User: The target is a DNA modification methylase from Actinomycetes bacterium.

Target sequence: MRLRALATTTLAAALLAGTAGCGVLLEPATLQSYSPSDGVNAEVGDVSVRNALLVANSSGDGALVMTFVNSGDALVFVTVELRGARNLSASVAAYPGITKVGIADDNPLVFTNAEVFAGTYAEVYFQYGNFEGALATVPVLDGTEVIYAPYAPNERESN

Starting minibinder: QNPSDIPVSDLEVFMEFLKSLEDYIDKEFYEKVKEIFERFKKDKDSIDVDAFIAELRKEVDDKEYLEDVIVMLLAMKQRKPVYFVINQ

Predicted structure:
Amino acid sequence: MRLRALATTTLAAALLAGTAGCGVLLEPATLQSYSPSDGVNAEVGDVSVRNALLVANSSGDGALVMTFVNSGDALVFVTVELRGARNLSASVAAYPGITKVGIADDNPLVFTNAEVFAGTYAEVYFQYGNFEGALATVPVLDGTEVIYAPYAPNERESN
Amino acid sequence: QNPSDIPVSDLEVFMEFLKSLEDYIDKEFYEKVKEIFERFKKDKDSIDVDAFIAELRKEVDDKEYLEDVIVMLLAMKQRKPVYFVINQ
């Protein structure tokens, strides 16, 4: 009796989790706020970097998309370095709690002329304070694809 | 409380961030902004950012980076992302 009940419950829970994972019943929610989920995580001090990825345009520019979760009680400025042929960097505010970068953002963080290529990886280094920094190998997504285009940098004018 | 208030501790972090940029902004500009901040900070836990911005506009003669600082302060008031990209 108990063994059959446990097996039935476990199997039913697994099946329900599987069907819930299909997302059929959640289609309205998926239409409301899709964001890329192919990113990588990093940790520096009290700041968790979640789902960090780059979206490249056809000009070699890359927009950085990520979420900071600052579990500390103070604002910090995180240094973000895109390593490569050009050593590009930015300082980015991480407020206590959640800071979304490049998600529903009128002024995204763009590394211009970064020589990033869709379908490759880029090395991004995060550091602040006296903490040891974290190096993340970040996927570079194709900003010409319809699902990534909202995150892509504007194309630069050519001369 | 006042929706234009930012904690003094947040603005101290911002001032340290501005100091880290002194190779890219005029050191005299940074020192003027810091001087005004220290007057506003005196014996307070929070600062009215709109009043601080108004004083910056009144006293800062070097306009080159002034609007950039103001944009950053307004973004901090709304907890929006603030960044400065280097080596572009």

Advisor: All structures and outcomes here are computed, with a prediction rather than a laboratory experiment settling each comparison.

User: The first trial puts glutamate in place of Tyr83, on the binder's third strand. What happens?

Advisor: Predicted binding is about the same, so the starting design remains the parent. Tyrosine lies against the target's Val92, Val101, Asn107, Pro108 and Leu109, and hydrogen-bonds to Asp105 and the Asn107 backbone. Glutamate keeps only Val92 and Leu109. The contacts don't explain why losing so much costs so little.

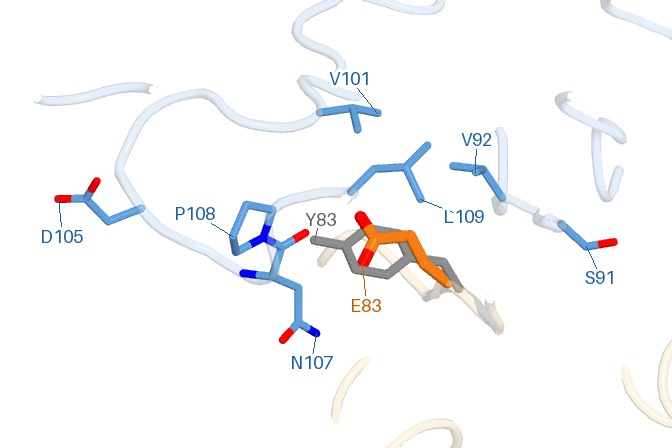
Glutamate in place of Tyr83, with the old side chain gray, the new one orange and target residues, including Val92 and Leu109, blue. Only one of the repeated predictions is pictured each time, with dashes for its possible hydrogen bonds; the description keeps to bonds found in a majority of the models.

User: What about threonine in place of Phe84, next along that strand?

Advisor: That gives a poorer predicted binder. Both residues make a backbone hydrogen bond with the target's Ser91, but the pose shifts and the binder's Val85 leaves the target's Ala90. The ring may help seat the strand.

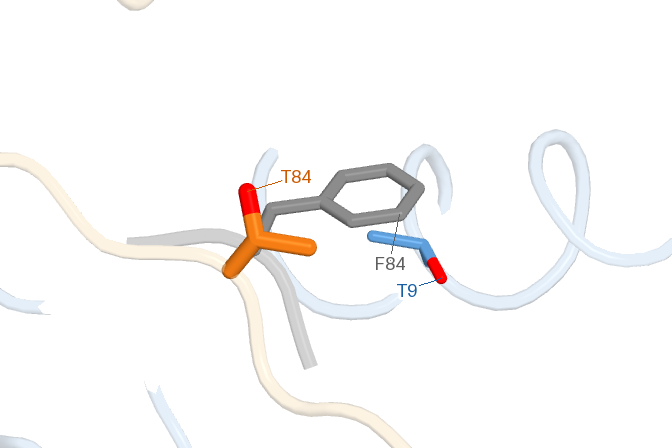
Threonine in place of Phe84, with the old binder overlaid on the new pose and target Thr9 shown.

User: And glutamate in place of Met76, in the binder's fourth helix?

Advisor: It is a far poorer predicted binder. Methionine only grazes the target's Leu75 and Tyr95, yet with glutamate the binder cannot be placed with confidence. A charge may be costly beside these largely nonpolar side chains, though that is uncertain without a reliable structure.

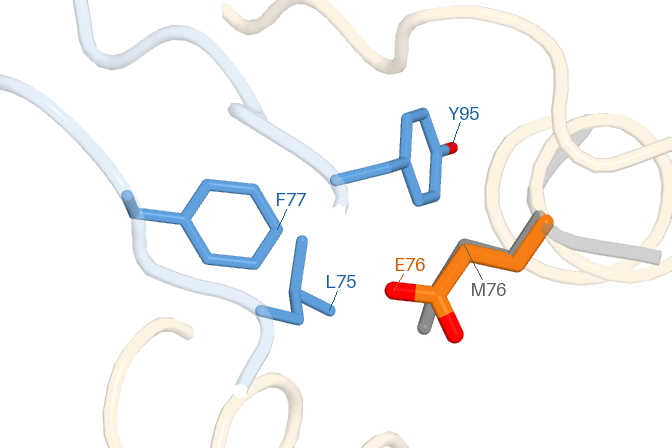
Glutamate in place of Met76, overlaid on the parent's pose near target Leu75, Phe77 and Tyr95.

User: How does phenylalanine fare in place of Val13, in the first helix?

Advisor: The variant is a poorer predicted binder than the parent. Valine rests against the target's Leu75 and Phe77, whereas phenylalanine meets only Ala74 and the pose moves. The ring seems too bulky for the space valine fills.

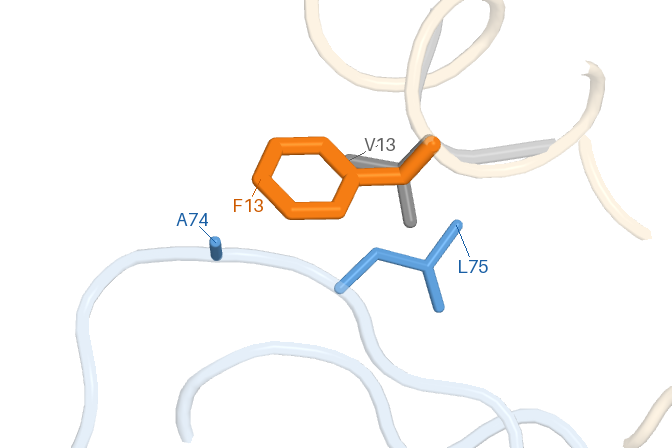
Phenylalanine in place of Val13 near target Ala74 and Leu75, with the old binder overlaid on the new pose.

User: What does arginine do in place of Pro81, in the loop before the third strand?

Advisor: It makes a poorer predicted binder. Proline hardly reaches the target's Thr99, Lys100 and Asp105, while arginine contacts all three and forms a salt bridge with Asp105. But the binder shifts, losing backbone hydrogen bonds from its Lys80 to the target's Tyr95 and from its Gln88 to Thr112. Proline's rigidity may matter more than the added charge pair.

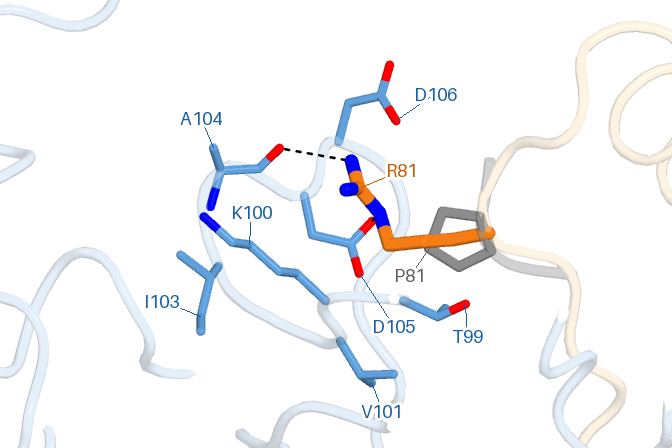
Arginine in place of Pro81, near target Thr99, Lys100 and Asp105.

User: Suppose lysine goes in place of the binder's Met76.

Advisor: The result is a far poorer predicted binder. Methionine's light contact with the target's Leu75 and Tyr95 again gives way to an unreliable pose. Since both signs of charge have this effect, the position probably needs a nonpolar residue, whether for the interface or for the binder's own fold.

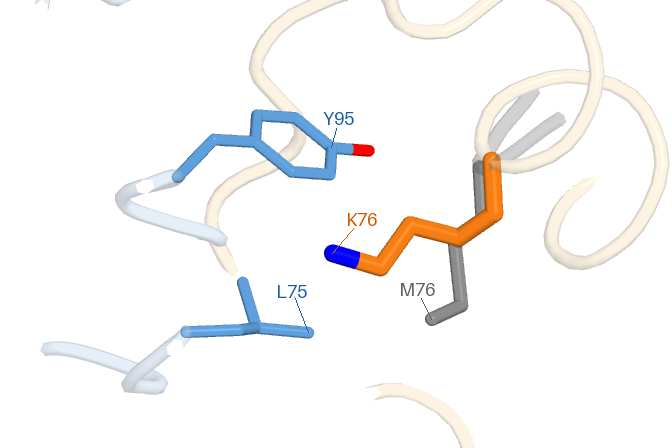
Lysine in place of Met76, overlaid on the parent's pose near target Leu75 and Tyr95.

User: What about isoleucine in place of Arg79, in the loop after the fourth helix?

Advisor: This too is a poorer predicted binder. Arginine lies along the target's Tyr95 and hydrogen-bonds to the backbone of Pro96. Isoleucine keeps the Tyr95 contact, but its side chain has no hydrogen-bond donor, which plausibly accounts for the decline.

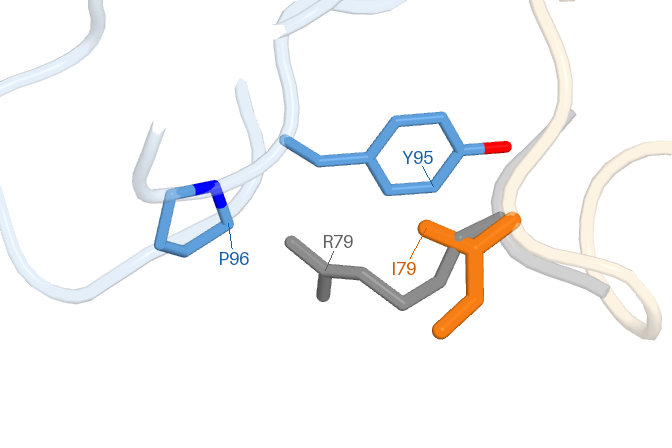
Isoleucine in place of Arg79, beside target Tyr95 and Pro96.

User: And phenylalanine in place of the binder's Met76?

Advisor: It is a comparable predicted binder, and the parent stays. The ring settles against the target's Leu75, Phe77 and Tyr95, a fuller contact than methionine makes. That fits a preference for nonpolar residues here, although the extra packing brings no clear gain.

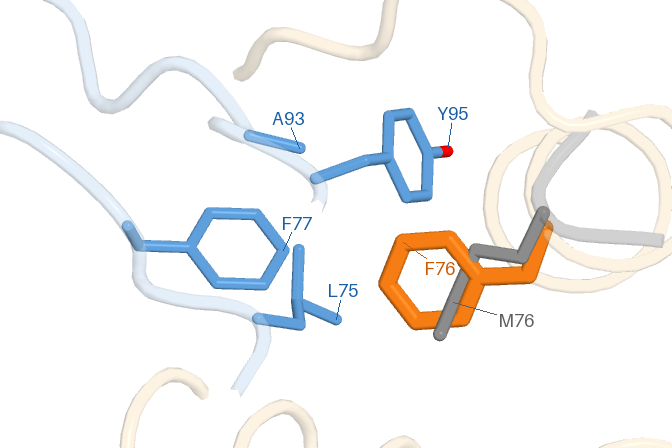
Phenylalanine in place of Met76, among target Leu75, Phe77, Ala93 and Tyr95.

User: What follows from serine in place of Phe17, in the first helix?

Advisor: A poorer predicted binder results. Phenylalanine spans the target's Phe77 and Ser91, while serine reaches only Phe77. The pose shifts, and the binder's Val85 and Gln88 also lose contacts. Serine is probably too small to fill the gap.

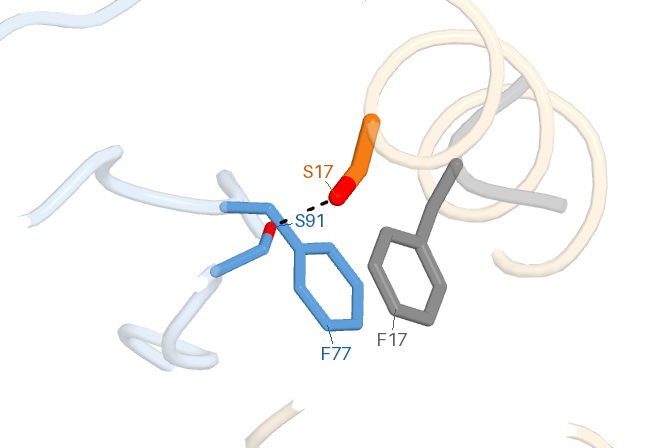
Serine in place of Phe17, near target Phe77 and Ser91.

User: How about asparagine in place of the binder's Val13?

Advisor: It ranks as a poorer predicted binder. Asparagine still touches the target's Leu75 and adds a hydrogen bond to its backbone, but gives up Phe77. The polar bond apparently cannot make up for valine's fit against both hydrophobic residues.

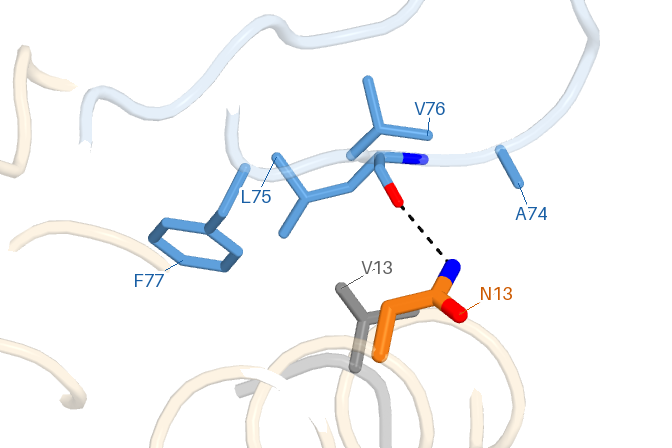
Asparagine in place of Val13, beside target residues Ala74 through Phe77.

User: What happens with lysine in place of Ala75, in the binder's fourth helix?

Advisor: This is a better predicted binder, and it becomes the parent. Alanine just brushes the target's Tyr95, and lysine brushes both Tyr95 and Asn107. Such faint contacts don't explain the gain, though a positive charge might suit the target loop holding Asp105 and Asp106.

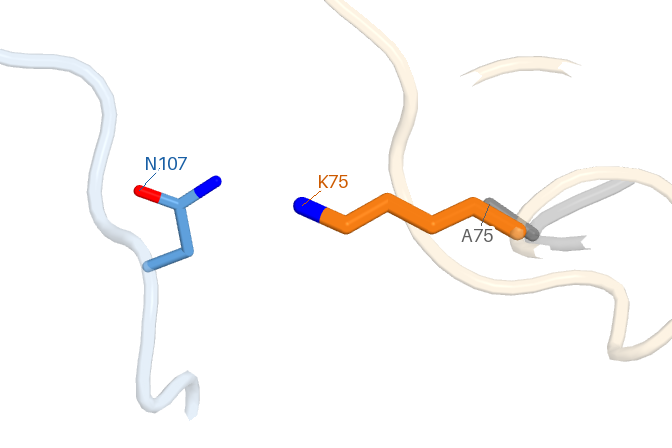
Lysine in place of Ala75, near target Asn107.

User: And leucine in place of Gln88, the binder's last residue?

Advisor: Against the new parent, it is a poorer predicted binder. Glutamine hydrogen-bonds to the side chain and backbone of the target's Thr112. Leucine loses both bonds and makes a backbone bond with the target's Asn87 instead, which suggests that a polar residue anchors this end more effectively.

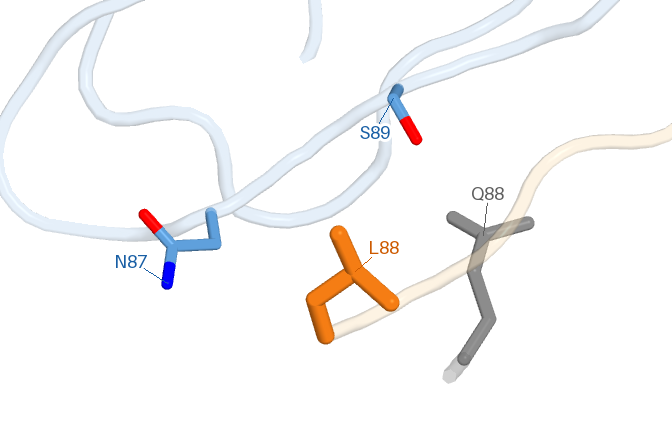
Leucine in place of Gln88 near target Asn87 and Ser89, with the old binder overlaid on the new pose.

User: What does isoleucine do in place of the binder's Phe17?

Advisor: Predicted binding hardly changes, so the parent is kept. Isoleucine holds on to the target's Phe77 but not Ser91. As the pose shifts, the binder's Phe84 meets Phe77 and its Phe14 leaves it. Position 17 seems not to need a ring, given a reasonably large side chain.

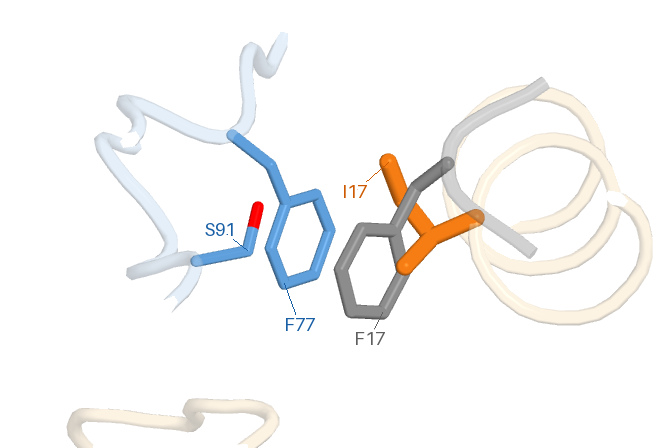
Isoleucine in place of Phe17, near target Phe77 and Ser91.

User: And leucine in place of Ile86, just past the binder's third strand?

Advisor: The two are similar predicted binders, and the substitution is not carried forward. Both residues pair with the target's Ser89 through a backbone hydrogen bond, which a swap between such similar side chains would be expected to preserve.

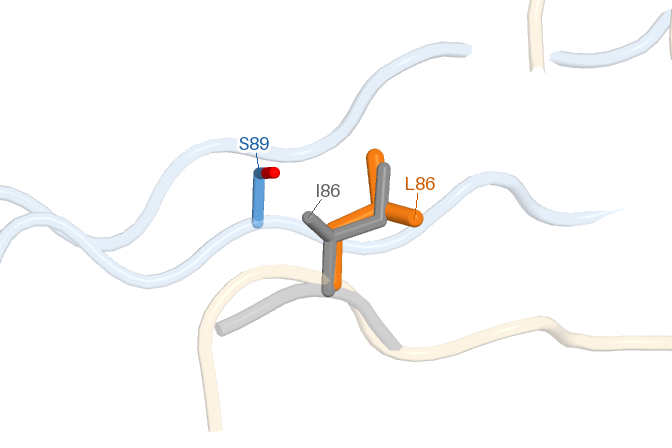
Leucine in place of Ile86, beside target Ser89.

User: How does tryptophan fare in place of the binder's Val13?

Advisor: It yields a far poorer predicted binder. Tryptophan touches the target's Ala74, Leu75 and Val76 and hydrogen-bonds to the Leu75 backbone, but the pose moves and valine's contact with Phe77 is gone. All three replacements lose that contact, suggesting that a compact hydrophobic fit matters here.

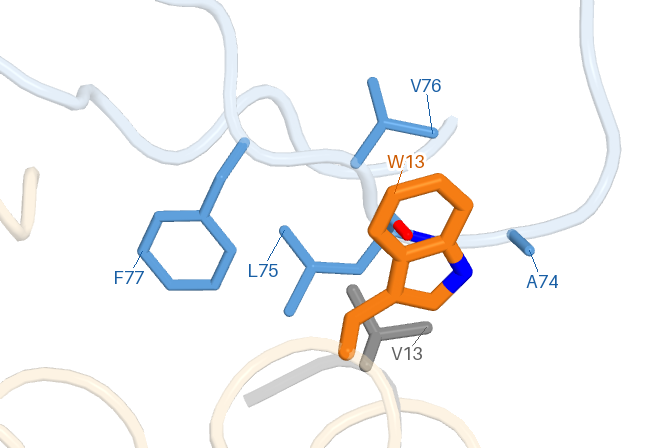
Tryptophan in place of Val13, beside target residues Ala74 through Phe77.

User: What about lysine in place of the binder's Phe17?

Advisor: Lysine makes a better predicted binder and joins Lys75 in the parent. Like phenylalanine, it touches the target's Phe77 and Ser91, and it adds a hydrogen bond to Ser91. It probably combines a long hydrocarbon stem, which serine lacks, with a polar tip, which isoleucine lacks. The shifted pose may also contribute: the binder's Phe84 meets Phe77 as its Phe14 and Val82 leave, and its Tyr24 reaches the target's Leu3.

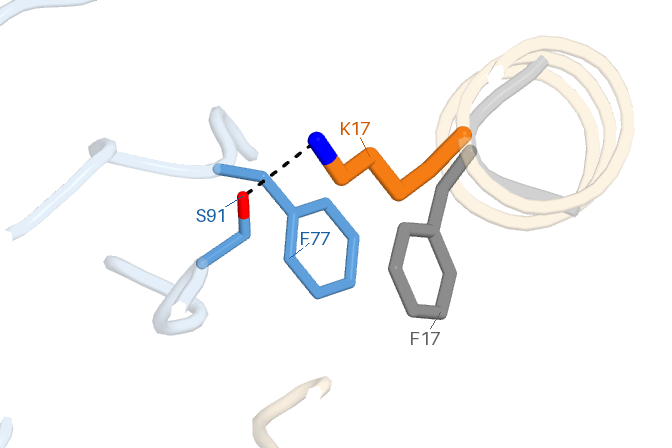
Lysine in place of Phe17 near target Phe77 and Ser91, with the old binder overlaid on the new pose.

User: And proline in place of Val82, just before the binder's third strand?

Advisor: The outcome is a better predicted binder, so proline is kept. In the parent, valine offers a backbone hydrogen bond with the target's Ala93. Proline preserves it and nestles against Ala93 and Phe77. The pose adjusts, bringing the binder's Pro81 onto Ala93 and Thr99 and letting its Lys75 bond to the Asn107 backbone, which its Tyr83 releases. Consecutive prolines may stiffen the loop in a shape that suits the target.

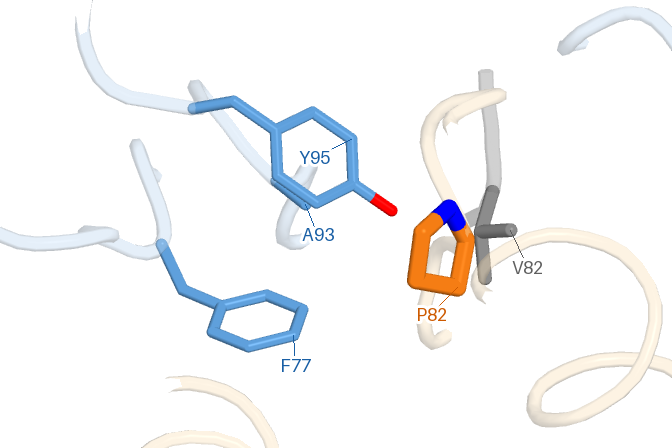
Proline in place of Val82, near target Phe77, Ala93 and Tyr95.

User: Which design is best overall?

Advisor: The one carrying Lys17, Lys75 and Pro82. It is a far better predicted binder than the start, with a confidently modelled interface in which its Lys75 also forms a salt bridge with the target's Asp105.

Final sequence: QNPSDIPVSDLEVFMEKLKSLEDYIDKEFYEKVKEIFERFKKDKDSIDVDAFIAELRKEVDDKEYLEDVIVMLLKMKQRKPPYFVINQ

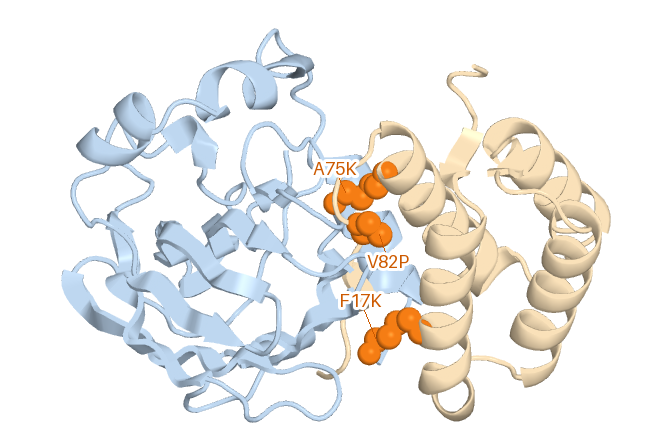
The whole final complex, with the target pale blue, the binder pale orange and side chains that differ from the start as orange spheres.

User: What does this target want from a binder?

Advisor: The predictions favor backbone pairing of binder positions 82, 84 and 86 with the target's Ala93, Ser91 and Ser89, alongside hydrophobic cover for its Leu75 and Phe77. On the binder, that means compact valine at 13, a nonpolar residue at 76, prolines at 81 and 82, and phenylalanine over threonine at 84. Around this core, they favor long polar side chains: Lys17 for the target's Ser91, Lys75 for Asp105 and Asn107, and Arg79 for the Pro96 backbone. Glutamine is preferred to leucine at 88, while 83 tolerates glutamate and 86 leucine.

Above all, the predictions argue against charge at binder position 76 and bulky rings at 13. They also disfavor asparagine at 13, a very small residue at 17, and new contacts that come at the cost of existing backbone hydrogen bonds, as with arginine at 81.